A binder for this site has to cover exposed leucine and aromatic side chains while accommodating the lysines and arginines scattered among them. Burying the greasy surface is favorable, but burying a charge without a partner is costly. The target was a YgjP-like metallopeptidase domain-containing protein from Commensalibacter, and the binder was a 63-residue minibinder.

Target sequence: MLIPPCGGSNPPTPAILYYDIIVPFKICFILDYPVKHFDFSCKNQKFNCQLHLTHNHNRNRITLEITTDKIIKIKAHPSVSHQRVLEILDYHKNWIFTNPIFQESHYQYINHEKHLYLRHLYPLKILKITNQAQTIQLIDHHIAITVRENFPSSIYSMLQNWYKFEALEVFSERLSLLKSRIC

Starting binder: MKELKFRIPKEKLNGYNRPAALEILEEFEREVEELMKTAINLDPEMYQEDGNVYFTVTYKEKQ

Computed backbone of the complex, before any changes:
């Protein structure tokens, strides 16, 4: 089993990088290189890739984004080799293959269906309930969901809210650590 | 007073995109660390608006 290069001394997890940077007195424009198009093959599926090279990008970082039009967008400094890009894509192949944007039309949101959580796949365990609070949690290597209405849209909504809640907890912790380093 | 603001779109707050959201936060952290070299009164904050998450820092350049 190949482990993605996330974790350790804070190497970033495989990631989509979105940012809107507002820098009132800093305007940096470098003419972008022509976008390079190629395919990445993983588990008998081809993924359309766009490589965007810009001098403004960190020389030591390759960023990956999966767009809603089902393209893997890659941003890197021009000094980064194509072979290095391929290595990064291969290292993150499980994240790419299981990404909901590529798999969205194939998810049924049913028991035993495997969903990604923190780089690992876990089967859903869905229990319909009445007159109780709905829950979602990781128990016994399952994403355990108790839900009043067992519709795909209900399961989707619970999963997305749970993922968001988990992310916000991590963000708050990281911001607190950043604040402590400033003072 | 100057401001640097990063945005994590609400579409990227789902569980499959948490690594991507963390990359945005990590870039914000790196920019704040660079600002620490040349700026004072750094005040980083996180807030939510219209489902999006924003990280912002206000600061003054050393003059």
């Amino acid at each position: 089993m190949l482990i993605p290069p996330c974790g350790g001394s804070n190497p970033p997890t495989p990631a989509i990088l979105y940012y809107d940077i507002i820098v009132p007195f800093k305007i940096c424009f470098i003419l972008d290189y022509p976008v390079k198009h190629f395919d990445f093959s993983c588990k008998n599926q081809k993924f359309n890739c766009q490589l965007h090279l810009t001098h403004n990008h960190n020389r030591n970082r390759i960023t990956l984004e999966i767009t809603t039009d089902k393209i893997i967008k890659i941003k890197a400094h021009p000094s980064v080799s194509h072979q290095r890009v391929l290595e990064i894509l291969d290292y993150h192949k499980n994240w790419i293959f299981t990404n909901p944007i590529f798999q969205e039309s194939h998810y049924q949101y049913i028991n035993h269906e495997k969903h990604l959580y923190l780089r690992h796949l876990y089967p859903l365990k869905i229990l319909k309930i009445t007159n109780q609070a709905q829950t979602i949690q990781l128990i016994d290597h399952h994403i355990a969901i108790t839900v009043r209405e067992n519709f795909p849209s209900s399961i989707y909504s619970m999963l997305q809210n749970w993922y968001k809640f988990e992310a916000l907890e991590v963000f708050s912790e990281r911001l607190s650590l950043l604040k402590s380093r400033i003072c | 007073m100057k401001e640097l603001k990063f945005r994590i779109p609400k579409e990227k707050l789902n569980g499959y995109n948490r690594p991507a959201a963390l990359e945005i936060l990590e870039e914000f952290e790196r920019e704040v660390e660079e600002l620490m070299k040349t700026a004072i009164n750094l005040d980083p904050e996180m807030y939510q608006e219209d489902g999006n998450v924003y990280f912002t820092v206000t600061y003054k350049e050393k003059q």

All structures and effects of sequence changes came from a model's predictions, and none was measured. Each step altered the current lead, initially the starting binder. Residues numbered above 63 are the target's, and lower numbers are the binder's unless marked otherwise.

## Step 1: Two phenylalanines

Phe28Leu, Arg30Val, Gln48Arg and Phe55His replaced residues that lay beside target Leu178, Arg61, Leu168 and Phe171, respectively. Computed binding fell sharply, and the model could not place the binder reliably. Lost aromatic packing or a new positive charge near Lys164 may have contributed.

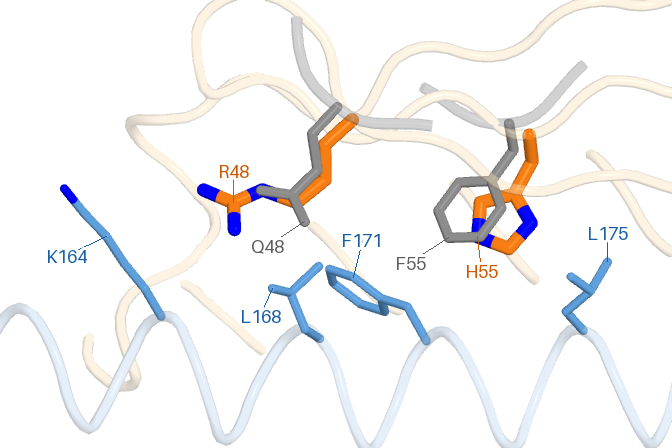
Gln48Arg and Phe55His near Lys164, Leu168 and Phe171, with old side chains gray, new ones orange and target residues blue. Only one of the repeated predictions is pictured each time, with dashes for its possible hydrogen bonds; the text counts only contacts that most of the models share.

## Step 2: Tyrosine 16 and three others

Tyr16Leu removed a ring that touched Trp95, Thr98, Pro100 and Tyr107. It came with Glu3Lys, outside the interface, Ala21Gly, at the edge of Phe171, and Gln48Glu, against Leu168. The prediction hardly changed, and the lead was kept. The binder shifted to put Leu16 against Tyr117, Leu118 and Tyr163, perhaps trading one patch for another.

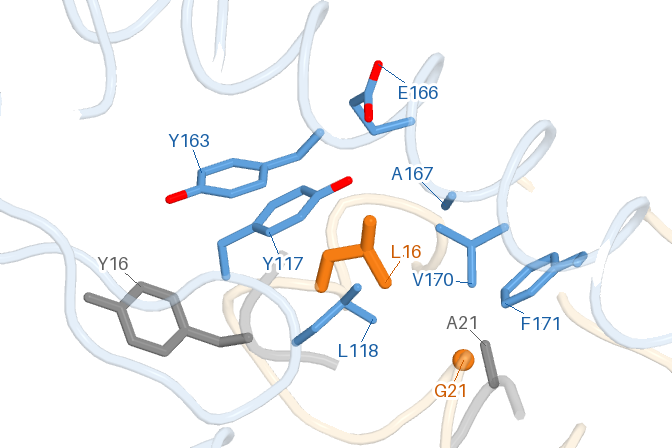
Tyr16Leu and Ala21Gly with target Tyr117, Leu118, Tyr163 and Phe171.

## Step 3: Helix glutamates

Glu29Asp shortened the salt-bridge partner of Arg174, and Glu23Leu replaced an unengaged acid. Leu4Phe and Asn17Phe changed residues that grazed target Ile22 and Asn99, respectively. The variant came out far behind in the prediction, with no dependable placement. Aspartate may have been too short to reach Arg174.

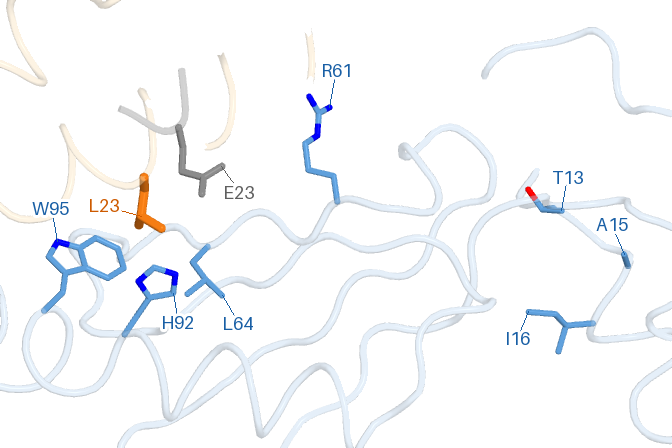
Glu23Leu near target Arg61, His92 and Trp95.

## Step 4: Two arginines

Arg18Lys and Arg30Met changed residues beside target Ala167 and Arg61. They came with Lys2Ala, at a position without contacts, and Gly51Asp, where glycine brushed Lys164. By the model, binding became much less likely. No trustworthy complex emerged to show why.

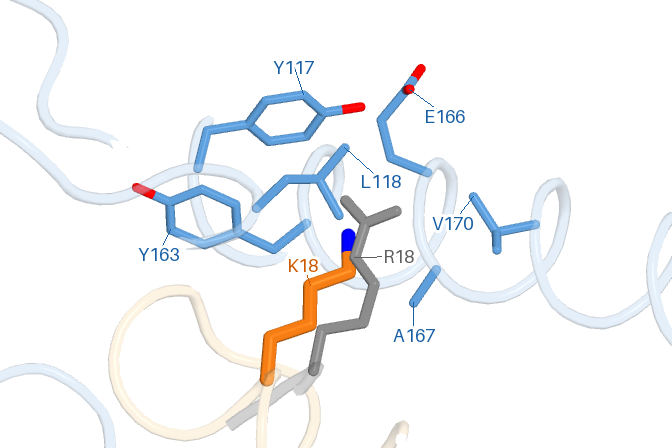
Arg18Lys near target Tyr117, Leu118 and Ala167.

## Step 5: Two prolines

Pro9Met and Pro19Ile replaced residues with no consistent target partner. The predicted effect was neutral, and neither was kept. In a shifted complex, Ile19 met Trp95 and Arg119, so added contact did not guarantee a gain.

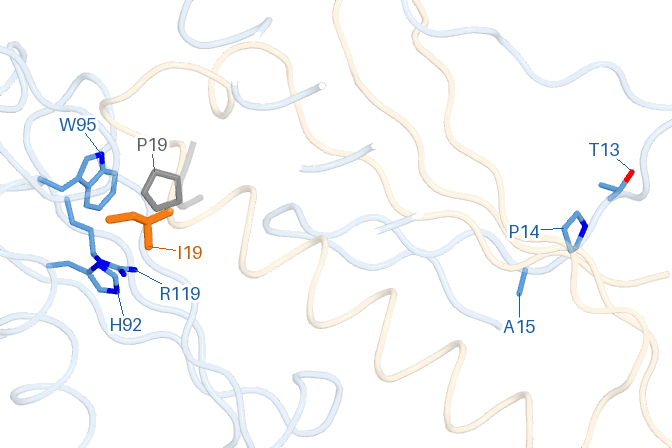
Pro19Ile near target Trp95 and Arg119.

## Step 6: Larger side chains

Glu29Trp removed the acid paired with Arg174. Leu4Trp and Ala20Met enlarged residues that skimmed target Ile22 and Leu17, while Pro19Leu changed a free position. The modelled interaction became much weaker, and the binder's position was uncertain. As in step 3, disturbing Glu29 was a plausible but unisolated cause.

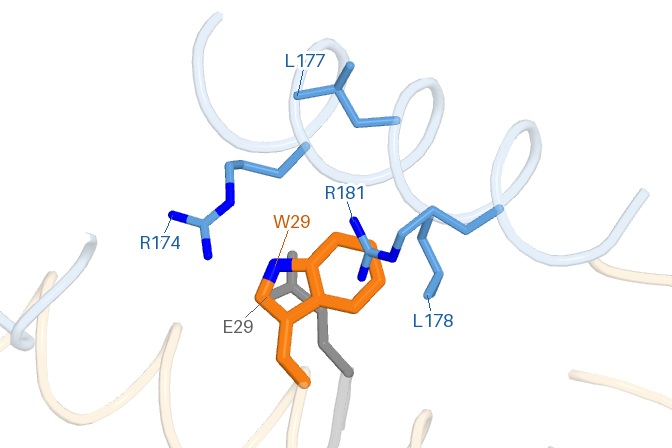
Glu29Trp laid onto the earlier pose, near target Arg174, Leu178 and Arg181.

## Step 7: Positions 18, 19 and 48

Arg18Leu, Pro19Asp and Gln48Glu came together. Arg18 had rested on Ala167 and Gln48 on Leu168, while Pro19 had no partner. Computed binding went up, and this became the current lead.

Leu18 nestled against Tyr117, Leu118 and Ala167, Asp19 hydrogen-bonded to the Arg119 backbone, and Glu48 formed a salt bridge with Lys164. Leucine probably suited the nonpolar patch, and a more negative binder the basic surroundings, though their shares could not be separated.

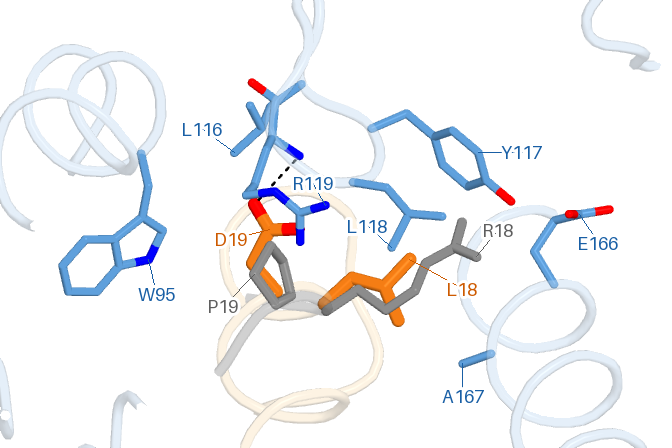
Arg18Leu and Pro19Asp with target Tyr117, Leu118, Arg119 and Ala167.

## Step 8: Facing Phe171

Ala21Ser changed a residue just within reach of Phe171, and Leu25Val shortened one lying on Phe171 and Arg174. The pair came out ahead in the prediction and was carried forward. Val25 still met Phe171, Glu29 settled against Arg174, and Glu48 exchanged its salt bridge for contact with Leu168. The smaller valine may have let the helix seat better.

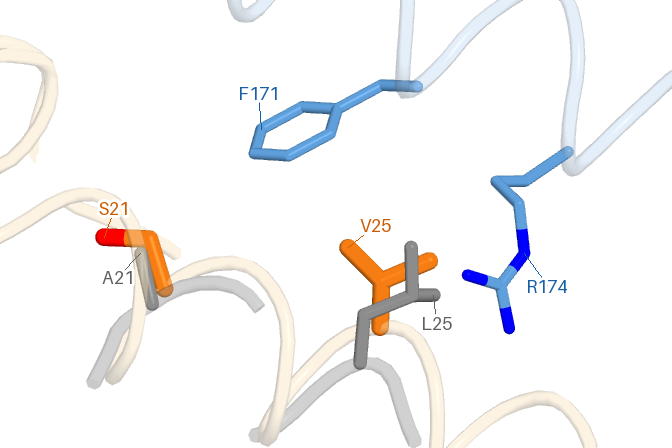
Leu25Val and Ala21Ser with target Phe171 and Arg174.

## Step 9: A strand proline

Pro44Val replaced a ring lodged among Leu175, Leu178 and Ile182, and Asn17Thr changed an unengaged residue. The predicted effect was strongly negative. The binder moved, Val44 missed Leu178, and Leu13 left Lys164 and Ala167. Proline's shape may have mattered here, although the threonine could not be excluded.

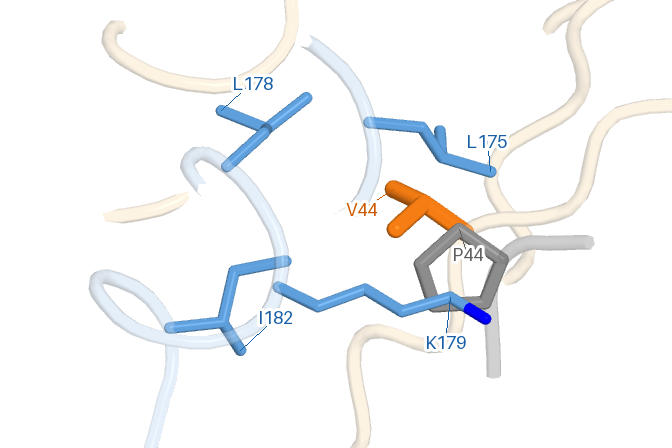
Pro44Val among target Leu175, Leu178, Lys179 and Ile182.

## Step 10: Isoleucine at 25

Val25Ile added a carbon against Phe171, while Glu34Lys and Ile40Thr altered residues outside the interface. The model rated this variant much less likely to bind. Ile25 reached Arg174, but the binder shifted, separating Leu22 from Phe171 and Pro44 from Leu178. Crowding was one possible cause, and the added positive charge another.

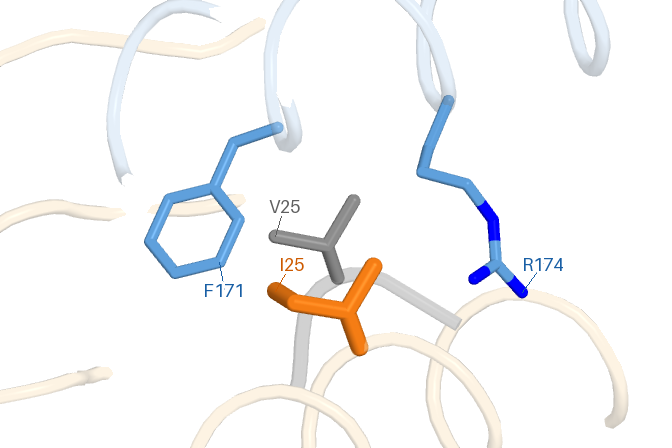
Val25Ile beside target Phe171 and Arg174.

## Step 11: Along the helix

Tyr16Leu removed a ring that now touched Trp95 and Thr98 through Pro100, with a hydrogen bond to Asn99. Leu18Met altered the Tyr117 and Leu118 contact, Val25Ile the Phe171 contact, and Ala20Leu a free position. Computed binding dropped steeply. Leu16 retained only Pro100, whereas Met18 kept its patch. The lost ring and the larger residue 25 were both suspects.

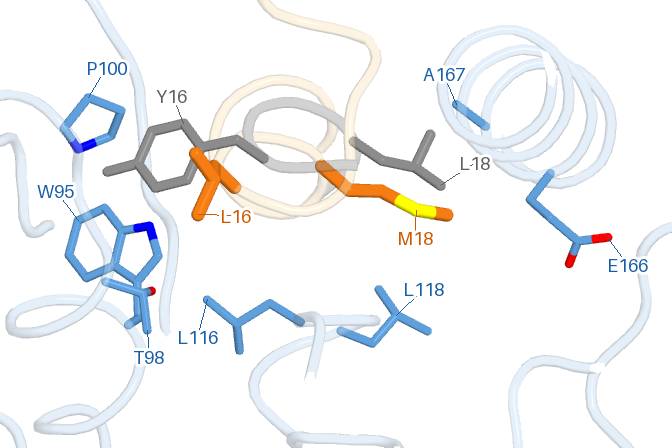
Tyr16Leu and Leu18Met with target Trp95, Pro100, Leu118 and Ala167.

## Step 12: Beta-branched side chains

Tyr16Ile, Leu18Ile and Glu48Val changed the residues on the Pro100 region, the Tyr117 patch and Leu168, respectively. The modelled interaction weakened. Ile16 held only Pro100, Ile18 lost Tyr117, and Val48 scarcely reached Leu168. These side chains, branched close to the backbone, probably lacked the necessary reach.

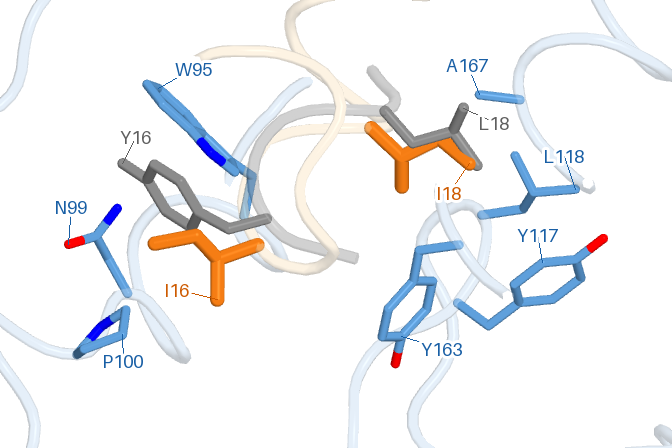
Tyr16Ile and Leu18Ile with target Pro100, Tyr117, Leu118 and Ala167.

## Step 13: Four polar groups

Tyr16Phe and Asp19Pro removed the groups hydrogen-bonded to Asn99 and the Arg119 backbone. Ser21Ala, bordering Phe171, and Glu34Lys, off the interface, accompanied them. The design fell behind in the prediction. Phe16 moved onto Pro100, Ile101 and Leu116, and Pro19 touched Arg119 without a hydrogen bond. Losing that bond, or two acids, may have been the cost.

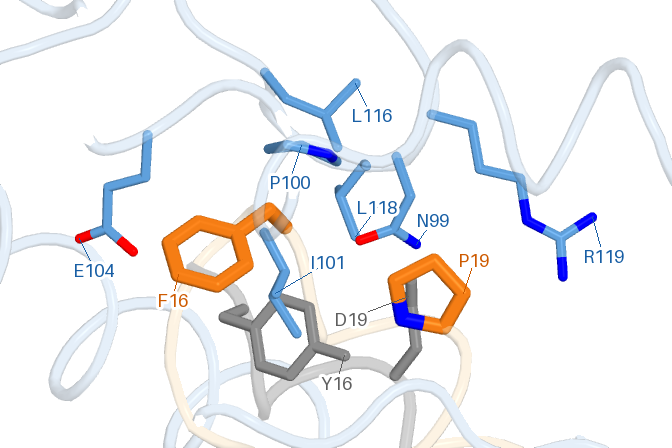
Tyr16Phe and Asp19Pro with target Asn99, Pro100, Leu116 and Arg119.

## Step 14: Aromatics at 15 and 32

Gly15Phe added a ring where glycine had grazed Leu116 and Tyr163, Val32Trp enlarged a residue on Leu178, and Arg30Met changed one without partners. Predicted binding went far down. Both rings found contacts, including Tyr107 for Phe15 and Ile182 for Trp32, but Met36 and Leu42 came off Ile182. The bulk seemingly displaced existing packing.

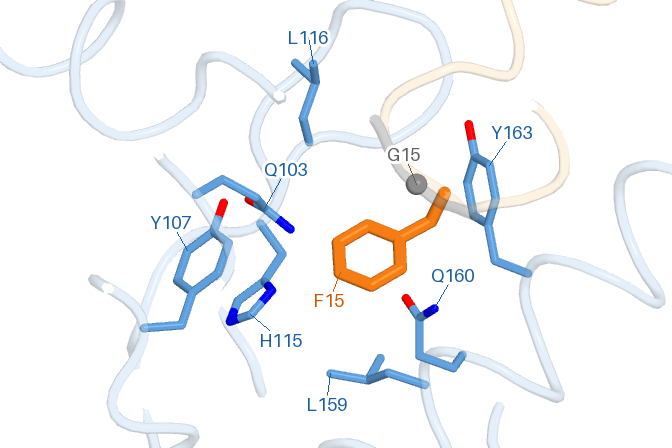
Gly15Phe near target Tyr107, Gln160 and Tyr163.

## Step 15: The loop and early helix

Lys12Pro and Asn17Thr replaced residues then lacking steady partners. Tyr16Phe removed the hydroxyl from the ring beside Asn99, and Glu23Asp shortened an acid that brushed His92. The predicted effect was positive, and all four entered the current lead.

In the repositioned binder, Pro12 met Ala167, Phe16 lay against Pro100, Tyr107 and Leu116, and Asp23 paired with Arg119. Thr17 stayed free. A stiffer loop and the new salt bridge may have helped. Tyr16Phe and Asn17Thr had each appeared in a losing combination, which shows how little a group's outcome says about one member.

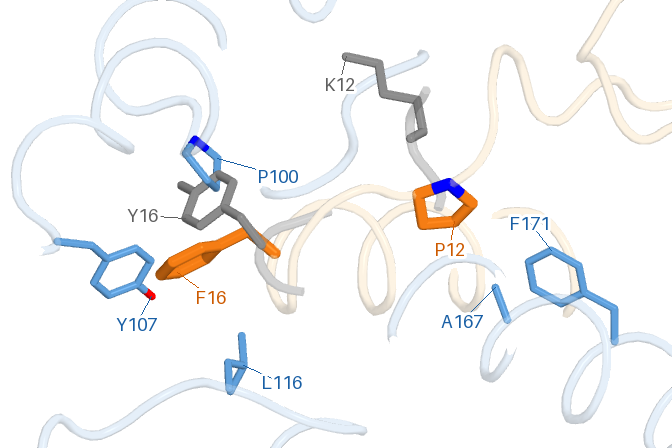
Tyr16Phe and Lys12Pro near target Pro100, Tyr107, Leu116 and Ala167, with the old binder laid onto the new pose.

## Step 16: Charges at 11 and 16

Glu11Arg reversed a charge paired with Lys164, and Phe16Glu replaced the ring on Pro100, Tyr107 and Leu116. Computed binding stayed about level, leaving the lead in place. Arg11 lay against Leu168 and the like-charged Lys164, while Glu16 hydrogen-bonded to Tyr107. The new contacts may have offset the losses.

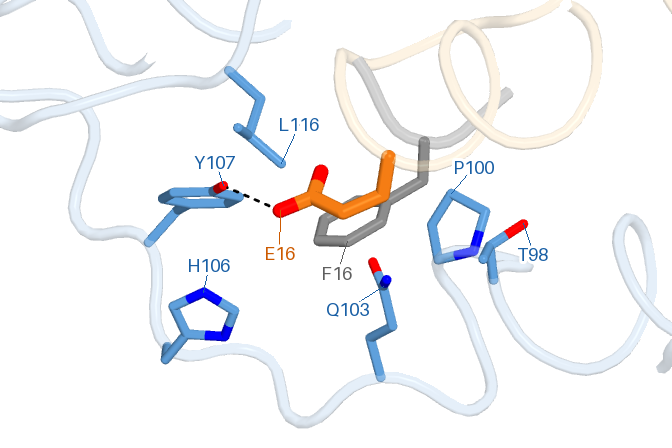
Phe16Glu near target Pro100, Tyr107 and Leu116.

## Step 17: Positions 7, 16 and 19

Arg7Val changed a residue now without contacts, Phe16Tyr restored the hydroxyl near Tyr107, and Asp19Asn neutralized the acid beside Arg119. The variant was less likely to bind, by the model. Val7 met target Tyr19, and binder Tyr16 slid off Pro100. Asn19 kept the backbone hydrogen bond, suggesting that aspartate's charge mattered, though this was not tested alone.

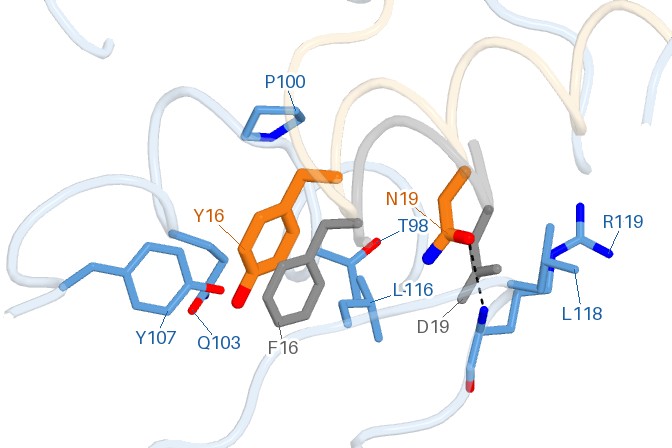
Phe16Tyr and Asp19Asn with target Tyr107, Leu116 and Arg119.

## What the target wants

The best design was that of step 15, which came out far ahead of the start in the prediction, with a confidently modelled interface. It carried Lys12Pro, Tyr16Phe, Asn17Thr, Arg18Leu, Pro19Asp, Ala21Ser, Glu23Asp, Leu25Val and Gln48Glu.

Final binder: MKELKFRIPKEPLNGFTLDASLDIVEEFEREVEELMKTAINLDPEMYEEDGNVYFTVTYKEKQ

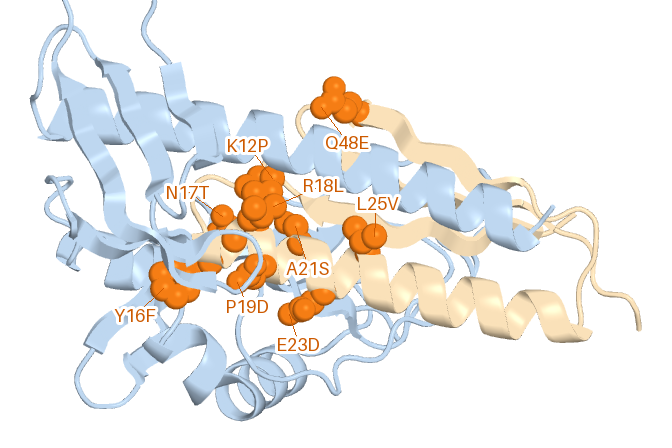
The final complex, with the target pale blue, the binder pale orange and side chains differing from the start as orange spheres.

The predictions favored a closely fitted nonpolar center. Binder Ile8, Val25, Met46, Val53 and Phe55 surrounded target Phe171, while Phe28, Val32, Met36, Leu42 and Pro44 covered the Leu178 and Ile182 surface. Leucine at 18 suited the Tyr117 and Leu118 patch. Position 16 depended on context: every lead had an aromatic there, but leucine and glutamate were each tolerated in one combination.

Around that center, the predictions favored acids facing the target's bases: Asp19, Asp23 and Glu26 at Arg119, Glu26 and Glu29 at Arg174, and Glu33 at Arg181. They disfavored combinations that enlarged positions 15, 25 or 32, replaced Pro44 or Glu29, altered Phe28 and Phe55, or removed the charge at 19. Because every step changed several residues, these preferences remain inferences about individual positions.